An arginine flanked by a phenylalanine and a proline marks this site on cryptic POLO box 1 (CPB1) of the Drosophila melanogaster serine/threonine-protein kinase PLK4. The binder is a 94-residue helical minibinder, followed here through a ranked series of variants. All structures and binding changes are computed predictions, not laboratory measurements.

Target sequence: EDRISVPPLNTKRLLPTRYKTKNAIMSILRNGEVVLEFLKFRPTYNEDRINDICRISDDGQRIIIYQPDPGRGLPVREQPPDLQIPSGDCVYNYDNLPSKHWKKYIYGARFVGLVKSK

Starting binder: SPEMERALIRLVRAANRLIERYGPDNVSDSAIDDAIDDVLAENGIKTPEAFEQLVGVARRRIGEEASPDEQELITRMLGRIAEDFADAERERNQ

Here is the predicted structure of the unmutated complex.
């Protein structure tokens, strides 16, 4: 309600992975960073495109959320897009993550939890 | 065609909702992107040829279906759809 409902995630000792679902592609990078690529089907491209990206540090404390190539999105590739920080504030700490972004973080925390349970 | 007449009406309604929510001078490109995708998906507009039929209906009917503010926003929305189809074509040709 006035704080996010999950503890900070961490990717300690997890191997790199990439897992695609209907709505998102979720990755753990070699440096431990979690990258969530949220998909939206675009009729004009007749394919899913990356509409939002959420990058979370390996200790769950630093979050970057942005729209790559607004209006168009990016095509899905084998690896997440390179980080591009748009102008304006898109960087947050876990303690001050706006509530509008909590679902994205929780999605990442669930993903990391599933990877840990393997 | 009746399908494209319906698509124009839905486009006008989408434009009206955006103007009511944000004001005619404050509609962002991001808000437009969601609205245009919804209209295209609802009306099965998947190709540049189908889109050109919508453009044709709009040219004939927009003056009687939409206010001046709505007409300006719709013109901008149609322009972005055209850009998206052109961009998709360029990506396919790489």
């Amino acid at each position: 309600e006035d704080r996010i409902s999950v503890p900070p995630l961490n990717t300690k000792r997890l191997l790199p992975t990439r897992y695609k679902t209907k709505n998102a592609i979720m990755s753990i990078l070699r440096n431990g960073e979690v990258v969530l690529e949220f998909l939206k089907f675009r009729p004009t491209y007749n394919e899913d495109r990356i509409n939002d990206i959420c990058r979370i540090s390996d200790d769950g404390q630093r979050i970057i959320i942005y729209q790559p190539d607004p209006g168009r999105g990016l095509p899905v590739r084998e690896q997440p897009p390179d980080l591009q920080i748009p102008s304006g504030d898109c960087v947050y700490n876990y303690d001050n993550l706006p509530s509008k972004h909590w679902k994205k973080y929780i999605y990442g925390a669930r993903f990391v939890g599933l990877v840990k349970s393997k | 065609s009746p399908e494209m007449e319906r698509a124009l009406i839905r486009l006008v309604r989408a434009a009206n909702r955006l103007i009511e929510r944000y004001g005619p001078d404050n509609v962002s490109d991001s808000a437009i992107d969601d609205a245009i995708d919804d209209v295209l998906a609802e009306n099965g507009i998947k190709t540049p040829e189908a889109f050109e039929q919508l453009v044709g209906v709009a040219r004939r009917r927009i003056g009687e279906e939409a206010s001046p503010d709505e007409q300006e926003l719709i013109t901008r929305m149609l322009g972005r759809i055209a850009e998206d189809f052109a961009d998709a074509e360029r990506e396919r040709n790489q």

That arginine, Arg42, ends a target strand leading into a loop of Pro43, Thr44 and Tyr45. From binder helix 2, Asp37 pairs with Arg42, Asp34 and Asp37 pair with target Lys40, and Leu40 rests on Pro43. From helix 4, Asp84 also pairs with Arg42, Phe85 and Ala88 lie against the loop, and Asp87 and Glu91 reach target Arg72 and Arg49, respectively. Each mutant is compared with the parent, the best design so far.

## Mutant 1: S30Y

Ser30, in binder helix 2, has no consistent contact with the target. The calculation rates tyrosine here about level with the parent, so serine stays. Tyr30 hydrogen-bonds to target Asn51 and lies against Gln67, while binder Asp37 loses its salt bridge to target Lys40. The gains and the loss may cancel.

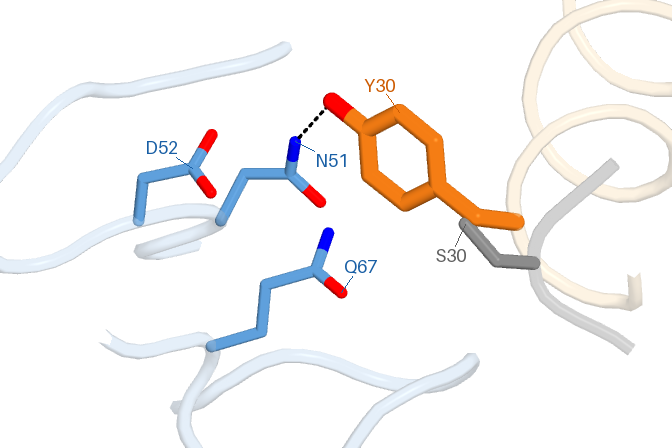
S30Y, with the old side chain in gray, the new one in orange, and target Asn51, Asp52 and Gln67 in blue. The close-ups each come from a single predicted structure, whose polar contacts are dashed; the description keeps to bonds found in a majority of the models.

## Mutant 2: D33K/A41F

Both mutations fall in helix 2, where Asp33 grazes target Gly71 and Ala41 grazes target Pro43. The pair is neither favored nor disfavored and is not kept. Lys33 lies against target Arg42 and Gly71 and hydrogen-bonds to Asn51, and the new phenylalanine meets the target's own Phe41. Binder Arg80 gains a hydrogen bond to the Gly71 backbone but approaches the like charge of target Arg72, and Asp37 again loses target Lys40. These electrostatic costs may offset the added packing.

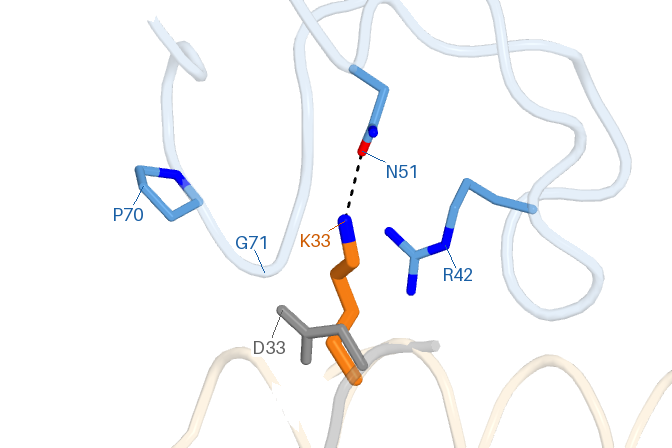
D33K with target Arg42, Asn51, Pro70 and Gly71.

## Mutant 3: K46Y

Lys46 sits in a binder loop and only brushes target Pro43. Tyrosine is favored by the calculation, and this mutant becomes the parent. Its ring settles against target Phe41 and Pro43. The benefit may come from better contact with this exposed patch, from removing a positive charge near a basic stretch of the target, or from both.

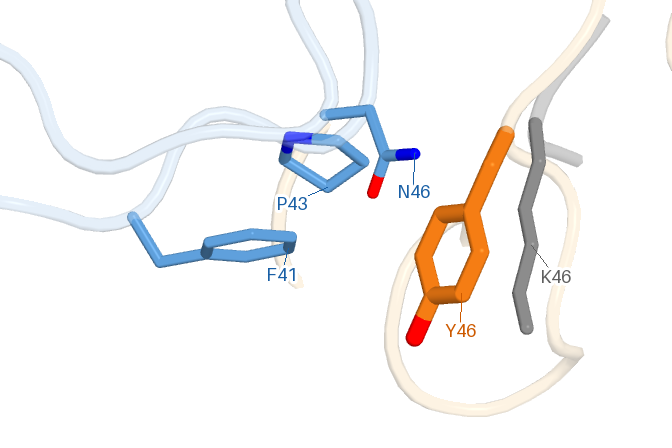
K46Y with target Phe41, Pro43 and Asn46.

## Mutant 4: I45M

The neighboring binder loop residue, Ile45, makes glancing contact with target Pro43. Methionine leaves the prediction essentially unchanged and is set aside. It engages Pro43 no more closely, which suggests a peripheral position. Elsewhere, contacts shuffle without net benefit: target Arg72, for example, gains a salt bridge from binder Glu83 and loses its packing with Asp87.

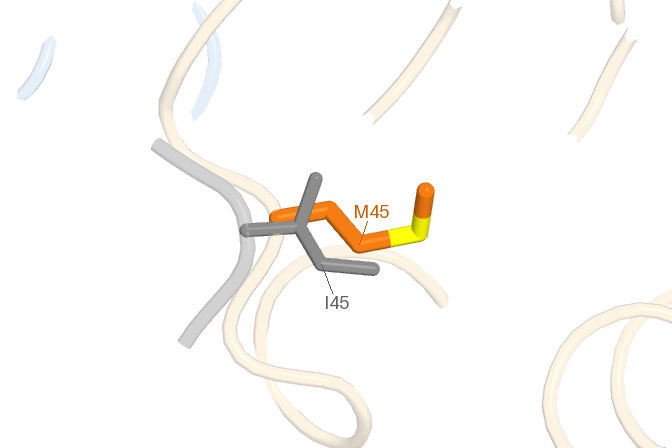
I45M, with no target residue near enough to be drawn.

## Mutant 5: Y46L

The parent's Tyr46 lies against target Phe41 and Pro43. With leucine in its place the calculation shows no real preference, and tyrosine stays. Leu46 keeps only the Pro43 contact, so neither the aromatic ring nor its contact with Phe41 appears necessary for the advantage over lysine.

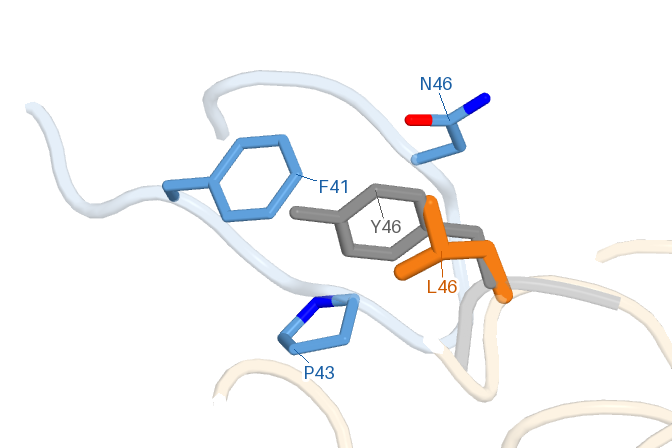
Y46L with target Phe41, Pro43 and Asn46.

## Mutant 6: D87S

In the current parent, Asp87 of helix 4 rests against target Arg72 and forms a salt bridge with it. Serine comes out about even and is not carried forward. Ser87 gives up Arg72 and hydrogen-bonds to target Tyr45. Either one polar contact replaces the other, or the salt bridge is worth little, as is common for charge pairs exposed to water.

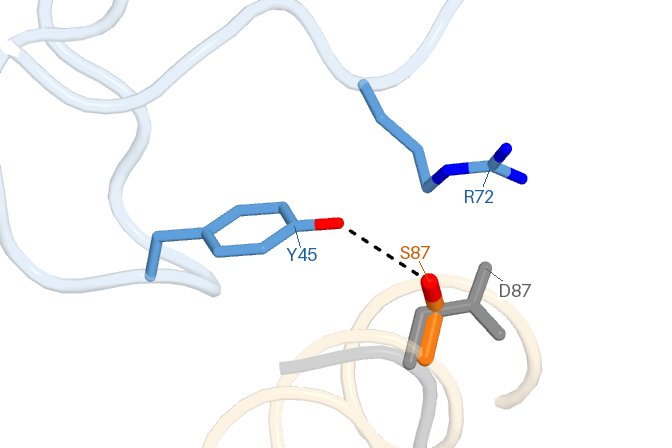
D87S with target Tyr45 and Arg72.

## Mutant 7: D33Q

Asp33, in helix 2, lies just within reach of target Gly71. The calculation favors glutamine, which joins K46Y in the parent. Gln33 only skims target Arg42 and Gly71, so the contacts do not explain the gain. One possibility is that a neutral amide is easier to place beside the target's loop backbone than a charged group.

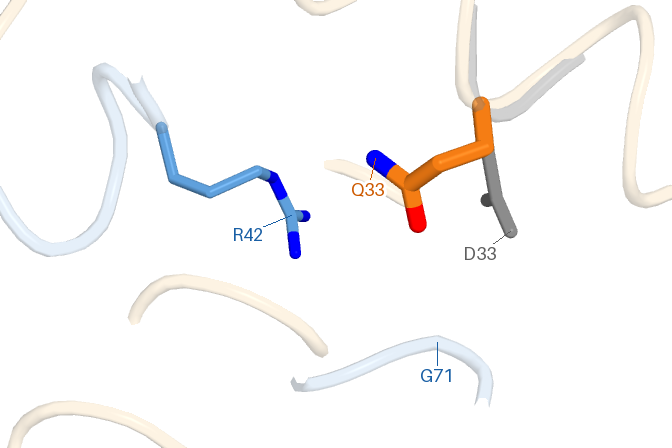
D33Q with target Arg42 and Gly71.

## Mutant 8: I81A/D87Q

In helix 4, Ile81 lightly touches target Thr44 and Asp87 leans on target Arg72. The double mutant is favored by the calculation, and both mutations are carried forward. Ala81 and Gln87 keep much the same contacts as their predecessors. The differences lie elsewhere: binder Gln33 now hydrogen-bonds to the backbone of target Gly71, and binder Glu91 is no longer close to the like-charged target Glu47. The binder may be seated a little differently, but neither mutation can be credited alone.

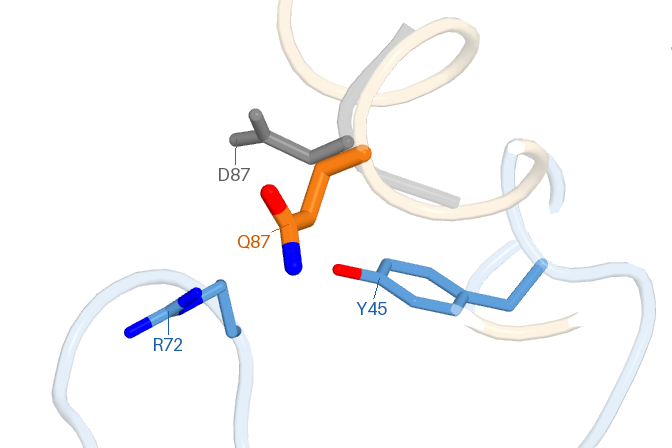
D87Q with target Tyr45 and Arg72.

## Mutant 9: F85T

Phe85 of helix 4 presses against target Thr44. Threonine is disfavored by the calculation, so the parent keeps phenylalanine. The shorter side chain scarcely reaches Thr44, and the likely cost is the nonpolar surface that the ring offers to the target loop.

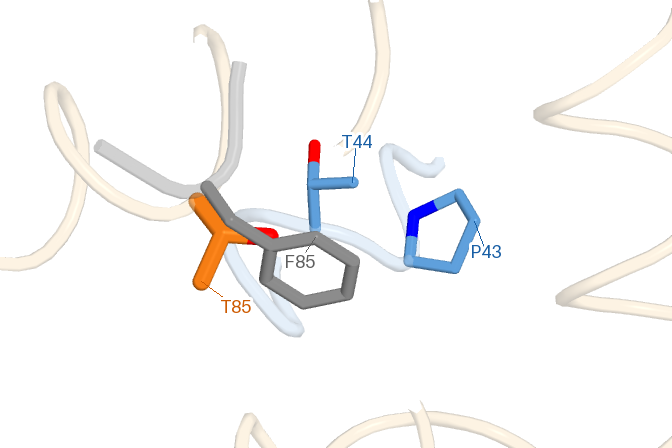
F85T with target Pro43 and Thr44.

## Mutant 10: D37Q/Y46N

Asp37 in helix 2 sits against target Arg42 and Pro43 and forms a salt bridge with the arginine, while the loop residue Tyr46 now covers target Phe41, Pro43 and Asn46. The calculation strongly disfavors this pair, and the parent stands.

Gln37 keeps Pro43 and hydrogen-bonds to target Thr44, but lets go of Arg42. The binder's new Asn46 touches Pro43 and hydrogen-bonds to the target's Asn46. Binder Asp84 also leaves Arg42 for target Arg72, and Asp38 replaces Asp34 as the partner of target Lys40. Stripping Arg42 of both its acidic partners is a plausible cause, though this mutant alone cannot separate the two mutations.

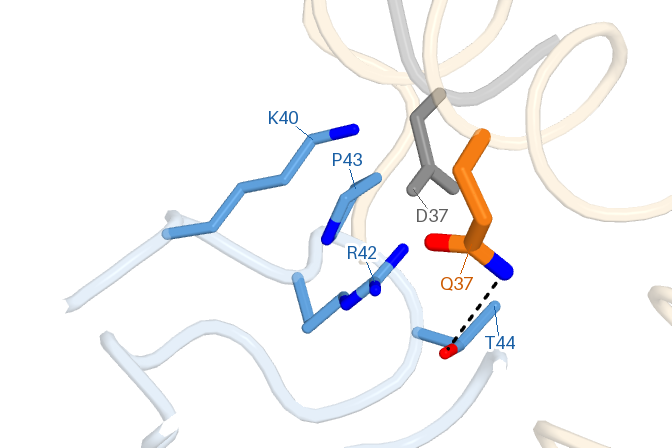
D37Q with target Lys40, Arg42, Pro43 and Thr44.

## Mutant 11: D34E

Asp34 of helix 2 forms a salt bridge with target Lys40. Lengthening it to glutamate makes little difference to the calculation, and aspartate is retained. Glu34 hardly contacts Lys40; meanwhile binder Ala41 gains packing against target Phe41, and Gln33 loses its packing against target Gly71. The Lys40 salt bridge therefore seems dispensable in this parent.

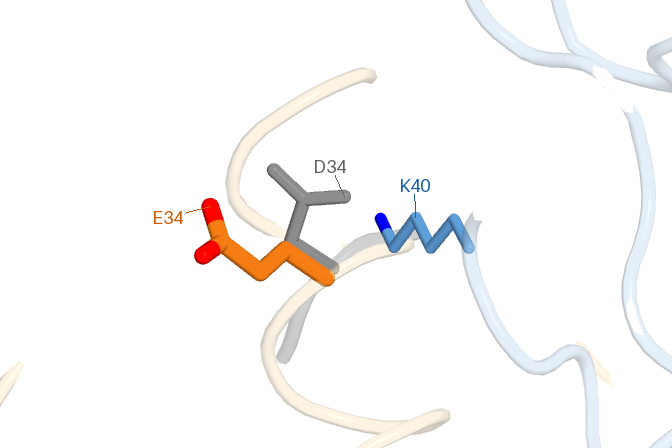
D34E with target Lys40.

## Mutant 12: Y46N

Binder Tyr46, which spans target Phe41, Pro43 and Asn46, now changes to asparagine on its own. The mutant is neither favored nor disfavored, and tyrosine remains. The asparagine nestles against the target's Asn46 and hydrogen-bonds to it, perhaps making up for the lost ring contacts.

Since leucine and asparagine can each stand in for tyrosine, what matters here may be an uncharged side chain that reaches the target. The result also points to D37Q, alone or in combination with Y46N, as the source of the large loss in mutant 10.

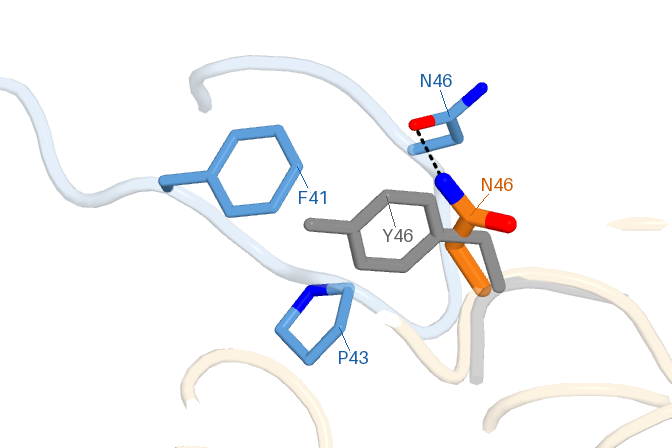
Y46N with target Phe41, Pro43 and Asn46.

## Mutant 13: D84E/E91Y

On helix 4, Asp84 pairs with target Arg42 and rests on Thr44, and Glu91 pairs with target Arg49. Changing both is heavily disfavored by the calculation, and neither mutation is kept. The binder can no longer be placed reliably on the target, so new contacts cannot be described. A longer acid at 84 may fit Arg42 poorly, and tyrosine at 91 cannot form a salt bridge, but their shares of the loss are unknown.

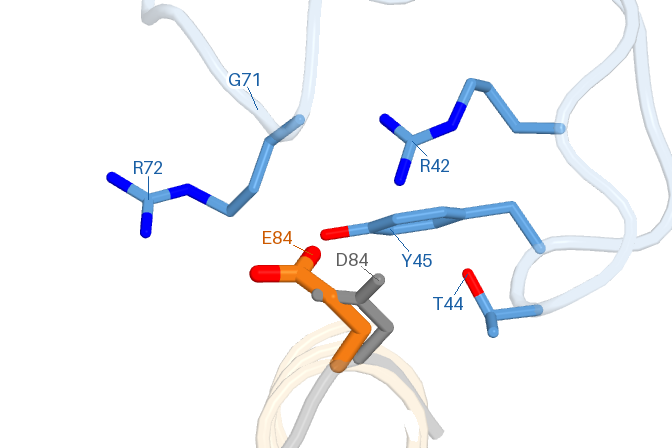
D84E with target Arg42, Thr44, Tyr45, Gly71 and Arg72.

## Mutant 14: A81N/Q87Y

Ala81 of helix 4 has marginal contact with target Thr44, and Gln87 lies along target Arg72. The calculation disfavors the combination by a wide margin, leaving the parent in place. Asn81 hydrogen-bonds to Thr44, and Tyr87 contacts both target Tyr45 and Arg72. However, binder Gln33 loses its hydrogen bond to target Gly71, Tyr46 loses target Asn46, and the salt bridge to target Lys40 passes from Asp34 to Asp38. The two larger side chains may gain local contacts by shifting the rest of the interface, though neither is tested alone.

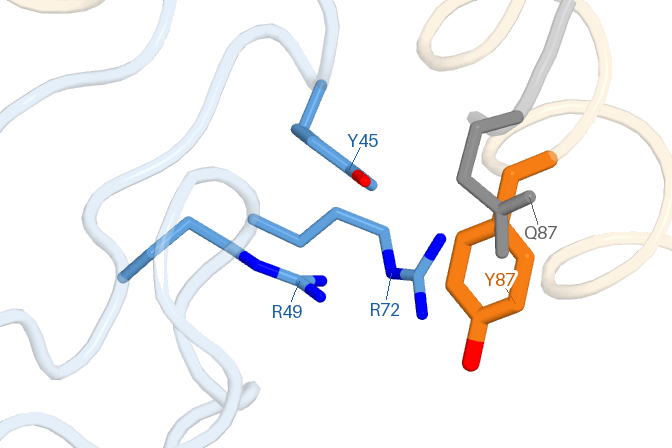
Q87Y with target Tyr45, Arg49 and Arg72.

## The best design and what the predictions favor

The best design is mutant 8, which carries D33Q/K46Y/I81A/D87Q. The calculation strongly favors it over the start, and its predicted interface is moderately confident.

Its sequence: SPEMERALIRLVRAANRLIERYGPDNVSDSAIQDAIDDVLAENGIYTPEAFEQLVGVARRRIGEEASPDEQELITRMLGRAAEDFAQAERERNQ

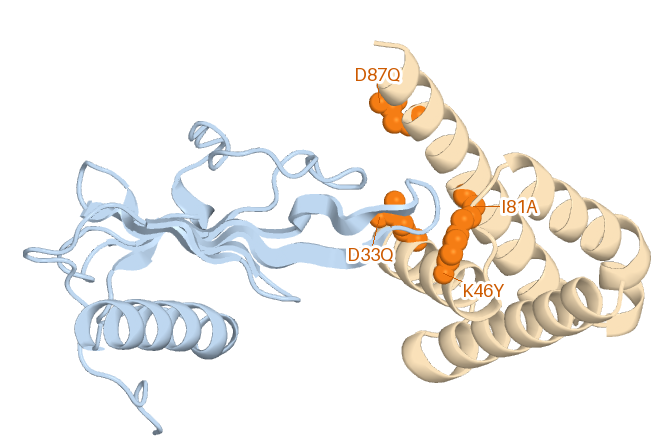
The whole final complex, with the target in pale blue, the binder in pale orange, and the side chains that differ from the start as orange spheres.

The predictions favor a binder that holds target Arg42 between two aspartates, at binder positions 37 and 84, with Glu91 paired to target Arg49. The evidence for these acids comes from double mutants, so their individual weights are uncertain. Around them, binder Leu40, Ala41, Phe85 and Ala88 give the target's Pro43 to Tyr45 loop a nonpolar surface, and the large ring at 85 is preferred to threonine.

At the edges, the predictions favor neutral side chains on the binder: glutamine at 33 beside the backbone of target Gly71, tyrosine, leucine or asparagine at 46, and alanine at 81 together with glutamine at 87. Positions 30, 34 and 45 tolerate the mutations tried but gain nothing from them. The changes to avoid are those that disturb the acids facing Arg42 and Arg49, shrink Phe85, or enlarge 81 and 87 together. Extra contacts alone do not reliably improve predicted binding, so each should be weighed against what it displaces elsewhere.